Researcher: The target is endonuclease III from the PVC group.

Target sequence: MNRIVSVIKKAERELKRTEIKNHTIGAYLSDPYQILIAGILSSRTRDDVTFYASKRLFSVAASPRKLVKLSLKQIYKLIRPVGFYRKKSKNILKVSRALIRDFGSKVPQSQDDLLKLPGVGSKTANLVLSLLYHKPFICVDTHVHRVFNRLGLVSTPKPQETERALRLLVPKKYWSRINPVFVLFGQNICLPLSPYCSRCKLRSLCKRKGVKYAR

Starting nanobody, numbered sequentially: QVQLQESGGGLVQTGGSLRLSCKASGRTSNMQSVAWSRQAPGKQREFVASIIWSNDNTYYSGSVKGRFTVSRDNAKETVYLQMNDLKPEDSAVYYCAALVLVKGRGFEFVLEYWGRGTQVTVSS

Folding the sequences together gives this model.
Amino acid sequence: MNRIVSVIKKAERELKRTEIKNHTIGAYLSDPYQILIAGILSSRTRDDVTFYASKRLFSVAASPRKLVKLSLKQIYKLIRPVGFYRKKSKNILKVSRALIRDFGSKVPQSQDDLLKLPGVGSKTANLVLSLLYHKPFICVDTHVHRVFNRLGLVSTPKPQETERALRLLVPKKYWSRINPVFVLFGQNICLPLSPYCSRCKLRSLCKRKGVKYAR
Amino acid sequence: QVQLQESGGGLVQTGGSLRLSCKASGRTSNMQSVAWSRQAPGKQREFVASIIWSNDNTYYSGSVKGRFTVSRDNAKETVYLQMNDLKPEDSAVYYCAALVLVKGRGFEFVLEYWGRGTQVTVSS
């Protein structure tokens, strides 16, 4: 059995058991339009605020044709307390109208066309394009880096080197799972300080490298 | 949880047509989209086409737009890729992938499931 695959599967099972929610846009949305709109809402706004605002908005208007039927006051109410909600409300209306008029009610497939949309920067455009192109990638932040080093699956000083090592070790079909699973795992179980090793279901697979104190 | 099975690949001459199928089974109630990708030997896997479950919007790579059509049959839980006017550069292993919303006690994840692929070979 591939040890790293076993680790991935066990981490997913532990997250399900603890009912931890992942509020990042890519974790709960898969419709290009909804990702585009949520990306606009997410600017300078906490992930959990964006999550609940997106759920409220999309319960009423999950398509360009439905969103353009909403008044600004209706949109304000649905997306508060998202930061800059008045400007973002105007922008998502303008974006939705542009999609209907210029793109057949579909999200554009090029970065240039996405960047022409109001309130859409390179971050949002790249998120949409990553979804559309199904580009397999491993995003390694400090949480992913910490957890895989502690597990003893890698021995790397920086996240960039961890990403390169994981590309060699992890079968491609699991690459998209690495970030959303192990960011949550690192935020809630394998904490930077005093990780919850006594509760960790990965304990039997973990070398605990660099762990001095644990809970 | 979700299993995908591609079929319909084979050998075809330039200018010919093939229809690929991607049948989904298992816990399919929360499928969000299906995409076709392809990988030729020595090349990176590339996007071909996709269909979004909520509105049936379709998206195509530039290299296949106008020649390929993606569609679905909800009753059969099957997505099709109709490939017309095939060219030797379309030769590849074709994969389908599904995005599925997995719900549990207090959590939601969008997970990606892949089929095993089906070979398409276009002879000159």

All structures and binding effects here come from computation rather than measurement.

The first change is Y59->L in the binder's CDR2. The tyrosine rests against target P32, K106, V107, Q109 and L132 and hydrogen-bonds to V107's backbone. Can this be regarded as beneficial?

Modeller: No, it is predicted to be highly detrimental. No reliable binding arrangement emerges. Leucine lacks both the broad ring and the hydroxyl, so it probably cannot span this partly polar patch.

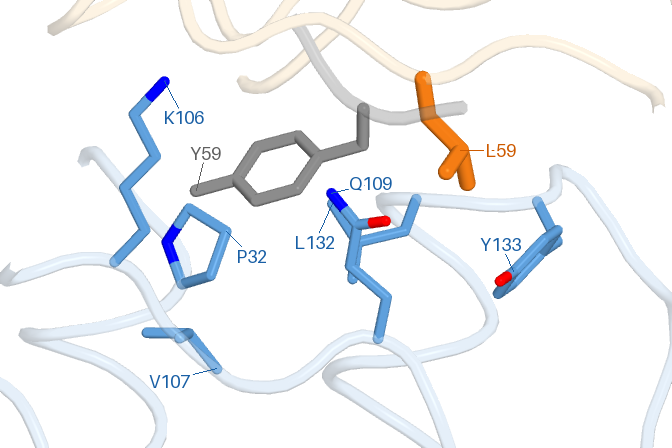
Y59->L near target P32, K106, V107, Q109 and L132, with the old side chain gray, the new one orange and target residues blue. Only one of the repeated predictions is pictured each time, with dashes for its possible hydrogen bonds; the text follows the consensus of the predictions, so the two can differ.

Researcher: In CDR3, V110 touches target A27 and Y28 and shares a backbone hydrogen bond with A27. Does V110->I strengthen or weaken the complex?

Modeller: It is predicted to do neither. Isoleucine retains the backbone bond and leans on target S30 instead, apparently an even trade between similar branched side chains.

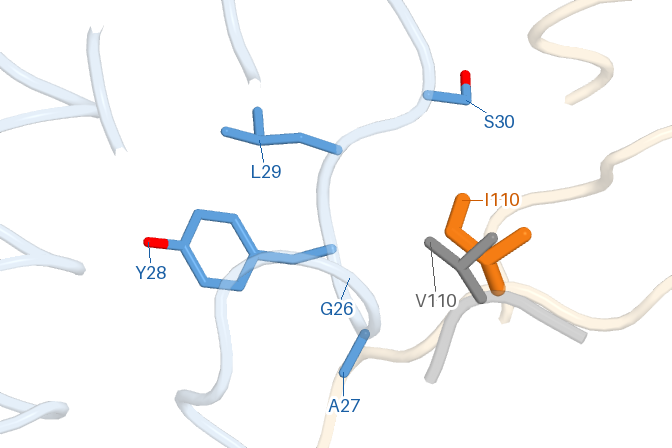
V110->I beside target A27, Y28 and S30.

Researcher: Does V110->A, shortening that side chain beside target A27 and Y28, weaken or strengthen binding?

Modeller: It weakens predicted binding, and the binder's placement becomes uncertain. Alanine could still make the backbone bond, which suggests that side-chain bulk helps seat the loop.

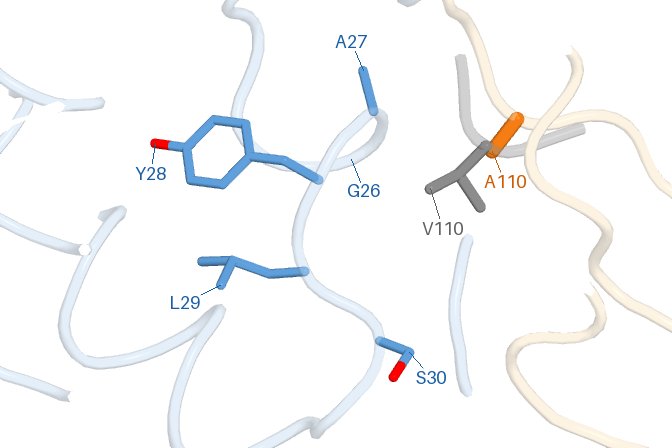
V110->A beside target A27 and Y28.

Researcher: Consider V110->Y + E112->I, replacing that valine and a CDR3 glutamate hydrogen-bonded to target H134. Does the pair help?

Modeller: No, it is predicted to be detrimental, with no dependable pose. Tyrosine may be too large, and isoleucine's side chain cannot hydrogen-bond, but either could be responsible.

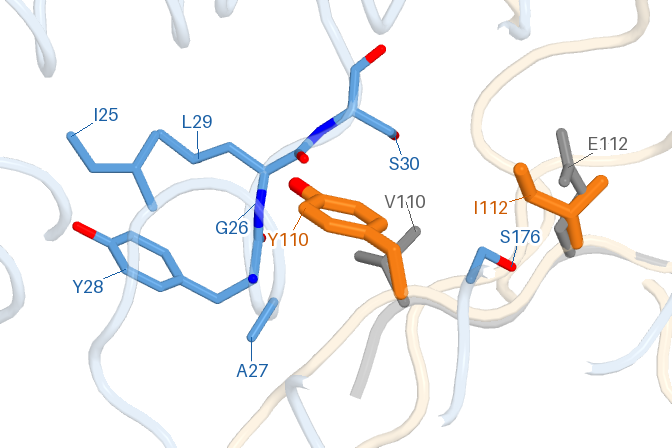
V110->Y + E112->I laid onto the earlier pose, near target A27, Y28 and S176.

Researcher: L99, also in CDR3, lies against target S30 and L131. Does L99->F strengthen or weaken the complex?

Modeller: Neither, in the predictions. The binder shifts and the ring meets target H134, while binder E108 reaches target F51 and binder V110 reaches target L29. The new contacts seem only to compensate for the old, so the starting sequence remains the working design.

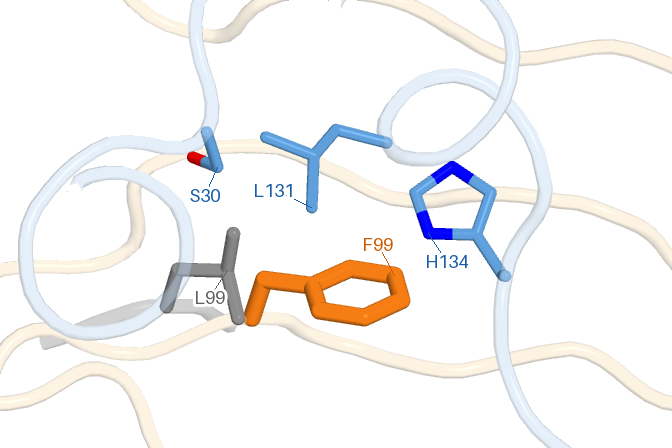
L99->F among target S30, L131 and H134.

Researcher: Does F107->Y, adding a hydroxyl to the CDR3 ring that touches target K16, weaken or strengthen binding?

Modeller: Neither; predicted binding is steady. Tyrosine contacts target L15 as well as K16, while binder V110 stops packing against target A27. The hydroxyl appears tolerated, but the change is not kept.

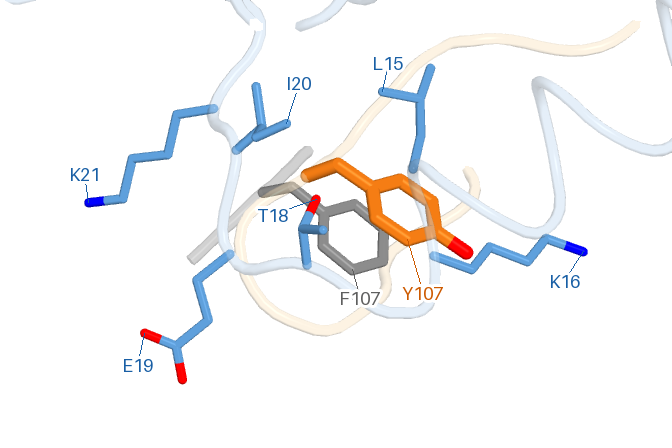
F107->Y beside target L15 and K16.

Researcher: A97, at the base of CDR3, only grazes target H134. Can A97->S be regarded as beneficial?

Modeller: Yes, the predicted benefit is large, and this becomes the working design. Serine hydrogen-bonds to H134, and binder S50 gains a bond to the backbone of target L132, although packing against target A27, P32 and L132 thins. A small hydroxyl plausibly suits the histidine, but the wider adjustment may matter too.

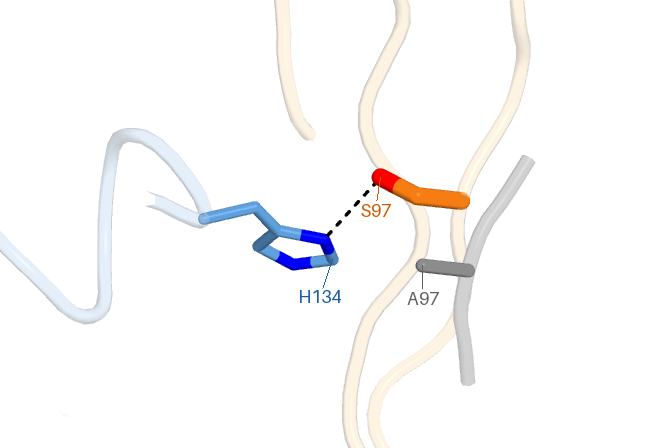
A97->S next to target H134.

Researcher: Binder Y59 now covers target K106, V107, Q109 and L132, still bonded to V107's backbone. Does Y59->D strengthen or weaken the complex?

Modeller: It greatly weakens the modelled complex, leaving no convincing pose. A negative charge near K106 apparently cannot replace the ring's reach and surface.

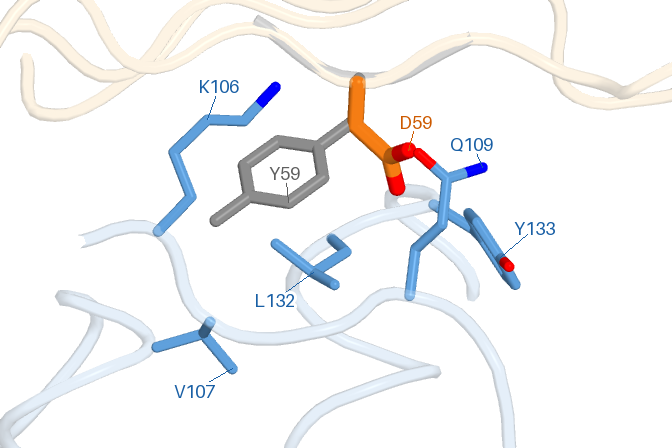
Y59->D laid onto the earlier pose, near target K106, V107, Q109 and L132.

Researcher: Nearby in CDR2, N57 rests against target K106. Does N57->D weaken or strengthen binding?

Modeller: It strengthens predicted binding and joins the working design. Aspartate still touches K106, and charge attraction may help, though no salt bridge appears. The binder shifts, bringing its Q32, S33 and I52 onto target L131. Binder Y59 and Y60 lose hydrogen bonds to target V107 and Q109, so those bonds look dispensable.

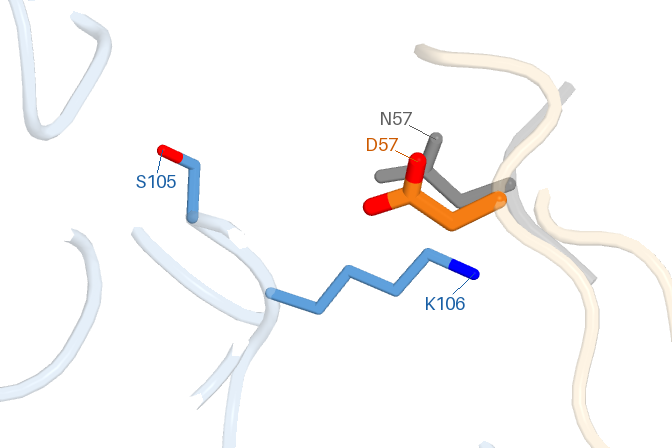
N57->D beside target S105 and K106.

Researcher: Binder L99 now touches target L131 and H134, and binder E112 hydrogen-bonds to H134. Is L99->R + E112->D beneficial?

Modeller: No, the predictions make it strongly detrimental. Arginine retains leucine's partners, but aspartate bonds to target S176 and R177 instead. The pose moves, costing contacts with target L131, D31 and N22 elsewhere. A charge against hydrophobic L131 may be unfavorable, though the two effects cannot be separated.

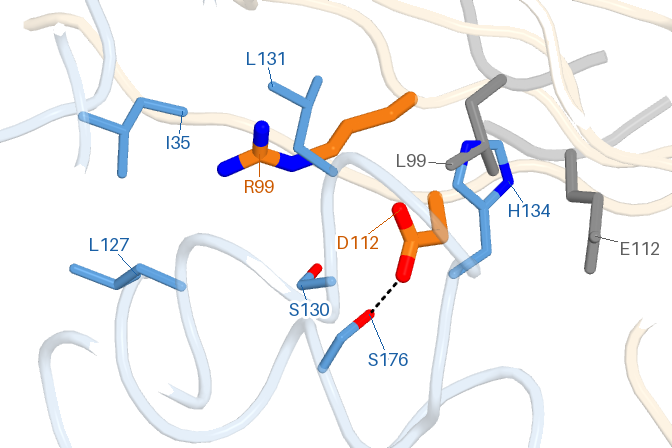
L99->R + E112->D near target L131, H134 and S176.

Researcher: In the working design, binder F107 nestles among target L15, N22, P180, V181 and L184. Does F107->H strengthen or weaken the complex?

Modeller: It is expected to weaken it severely. Histidine touches only target K16, and other binder contacts with target L131, R177 and H134 disappear. The smaller, more polar ring probably suits this largely hydrophobic patch poorly.

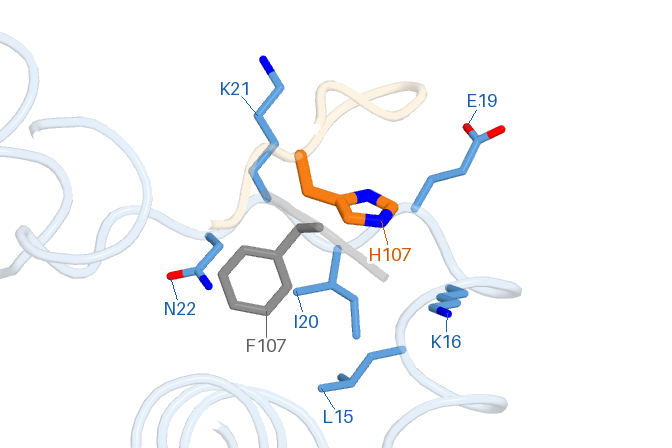
F107->H near target L15, K16 and N22, with the old binder laid onto the new pose.

Researcher: G104->Q + F107->E replaces that same ring and a CDR3 glycine with no lasting target contact. Does it weaken or strengthen binding?

Modeller: It weakens predicted binding sharply, and the binder finds no clear placement. Glutamate is likely a poor match for the hydrophobic patch, although losing glycine's flexibility could also distort the loop.

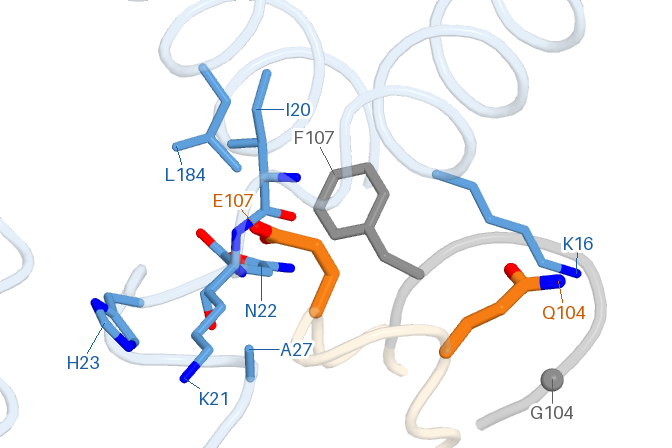
G104->Q + F107->E laid onto the earlier pose, near target K16, N22 and L184.

Researcher: Further along CDR3, F109 contacts target E12 and R177, while L111 just brushes R177. Can F109->I + L111->E be regarded as beneficial?

Modeller: Yes, it is predicted to be beneficial, and both changes carry forward. Both new residues lie against R177, with glutamate forming a salt bridge. Binder G106 gains a backbone bond to target N22, while binder F107 leaves target P180 and binder E112 loses its bond to H134. Charge pairing is a plausible explanation, but neither change is tested alone.

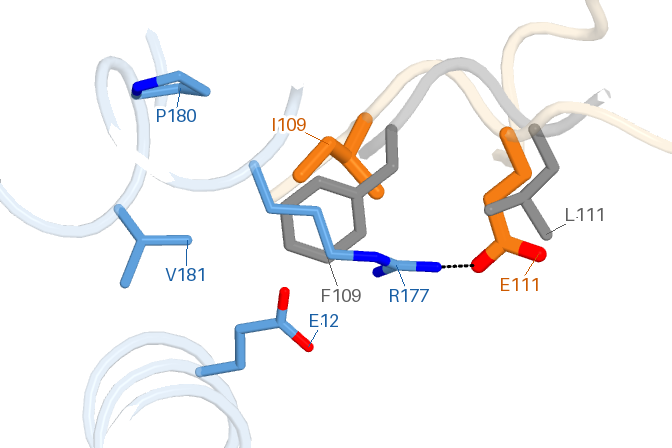
F109->I + L111->E near target E12 and R177.

Researcher: Binder S97 hydrogen-bonds to target H134, and binder L99 sits against target L131 and H134. Does S97->N + L99->M strengthen or weaken the complex?

Modeller: It weakens the predicted complex substantially. Asparagine keeps the bond and methionine adds target S130, so the local contacts do not explain the drop. Binder T58 and Y59 both let go of target K106, perhaps because the longer side chains disturb the fit.

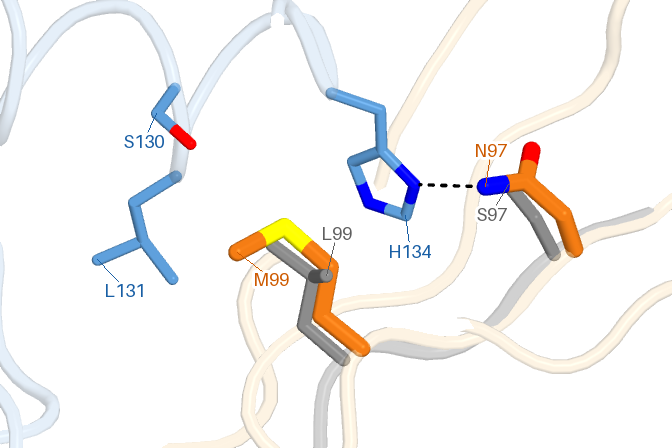
S97->N + L99->M near target S130, L131 and H134.

Researcher: In CDR1, S33 hydrogen-bonds to target H134 and the backbone of L131. Does S33->P weaken or strengthen binding?

Modeller: Modelled binding is far weaker, without a trustworthy pose. Proline has neither a hydroxyl nor a backbone NH, so it probably forfeits these bonds and may also bend the loop.

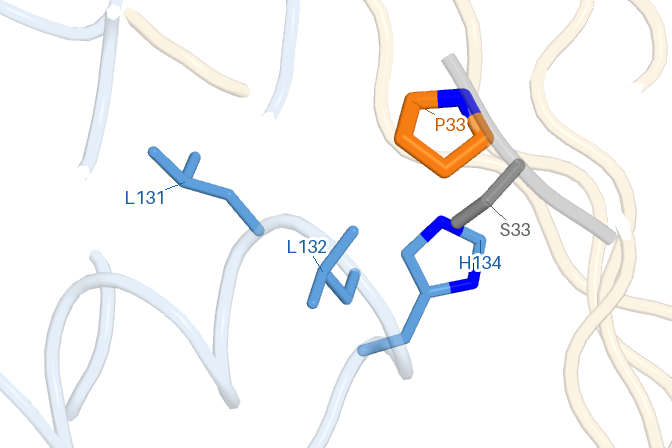
S33->P beside target L131, L132 and H134.

Researcher: Binder A35 touches target H134, and binder E111 makes the salt bridge to target R177. Does A35->N + E111->L aid engagement?

Modeller: No, it is predicted to be very detrimental, and no definite arrangement emerges. Leucine cannot form the salt bridge, but earlier designs hold a pose with leucine there, so crowding of H134 by asparagine may contribute.

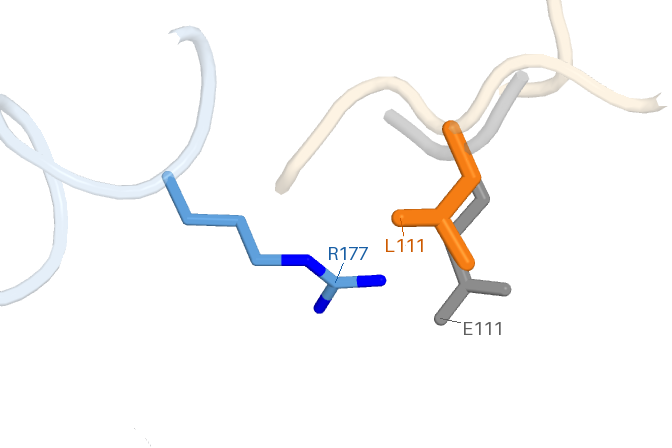
E111->L laid onto the earlier pose, beside target R177.

Researcher: Does S97->A, restoring alanine where serine bonds to target H134, strengthen or weaken the complex?

Modeller: It does neither in the predictions, and serine stays. Alanine scarcely reaches H134; binder T58 loses its bond to target K106, while binder Y59 gains target Y133. Despite the earlier large gain, serine's bond appears unnecessary here, perhaps because the later changes support the interface.

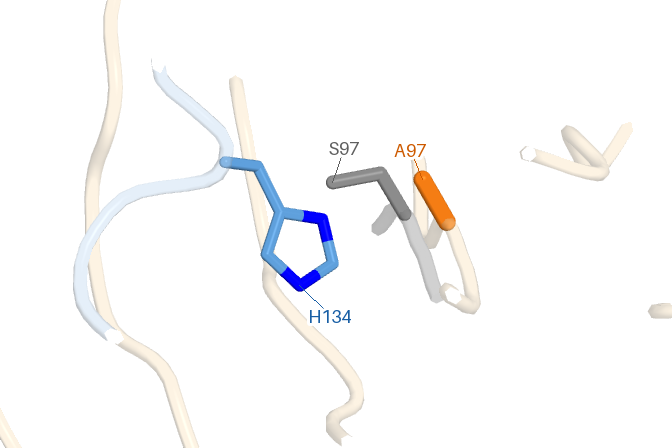
S97->A next to target H134.

Researcher: Binder Y59 lies on target K106, Q109 and L132, and binder L99 on target L131 and H134. Does Y59->I + L99->Y weaken or strengthen binding?

Modeller: It weakens predicted binding greatly, leaving the pose unresolved. Losing Y59 is the likelier cause, given its other substitutions and the earlier tolerance of phenylalanine at 99, but the pair does not establish that.

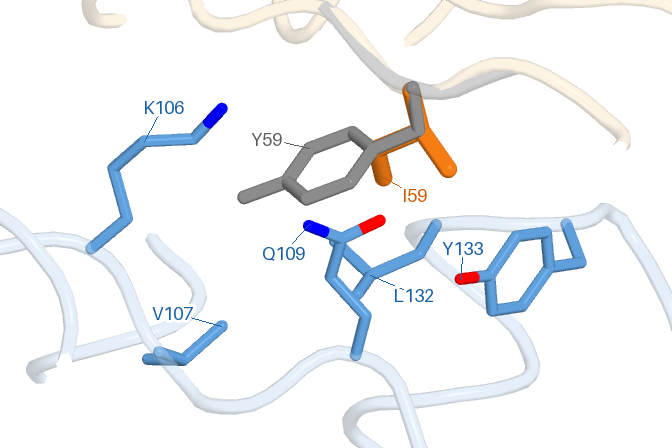
Y59->I laid onto the earlier pose, near target K106, Q109 and L132.

Researcher: Which design is best overall?

Modeller: The one carrying N57->D + A97->S + F109->I + L111->E. It is predicted to bind far better than the start, with a confidently modelled interface.

Its sequence: QVQLQESGGGLVQTGGSLRLSCKASGRTSNMQSVAWSRQAPGKQREFVASIIWSNDDTYYSGSVKGRFTVSRDNAKETVYLQMNDLKPEDSAVYYCSALVLVKGRGFEIVEEYWGRGTQVTVSS

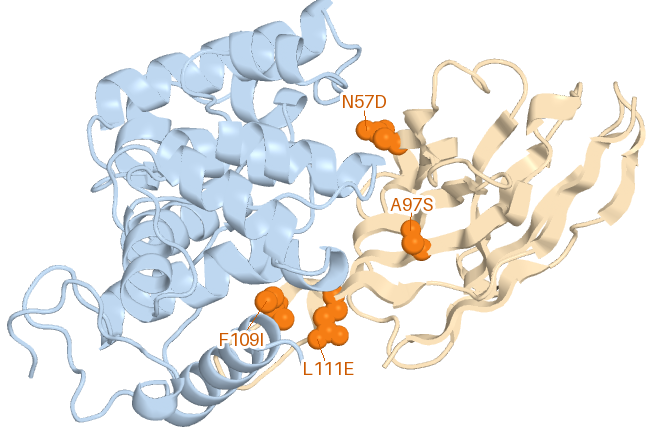
The whole final complex, with the target pale blue, the binder pale orange and side chains that differ from the start as orange spheres.

Researcher: What does this target want from a binder?

Modeller: The predictions favor tyrosine at binder 59, spanning target K106, Q109 and L132, with aspartate nearby at 57. They favor a hydrophobic aromatic ring at 107 against target L15, V181 and L184. Around target L131 and H134, they favor small binder residues: serine at 33, alanine at 35 and serine or alanine at 97, alongside leucine at 99. Target R177 appears well served by isoleucine at 109 together with glutamate at 111, and binder 110 suits valine or isoleucine.

The predictions argue against leucine or aspartate at 59, histidine at 107, proline at 33 and alanine at 110. Larger polar or charged residues near target H134 also fare badly, though only in paired changes, so that warning is less certain.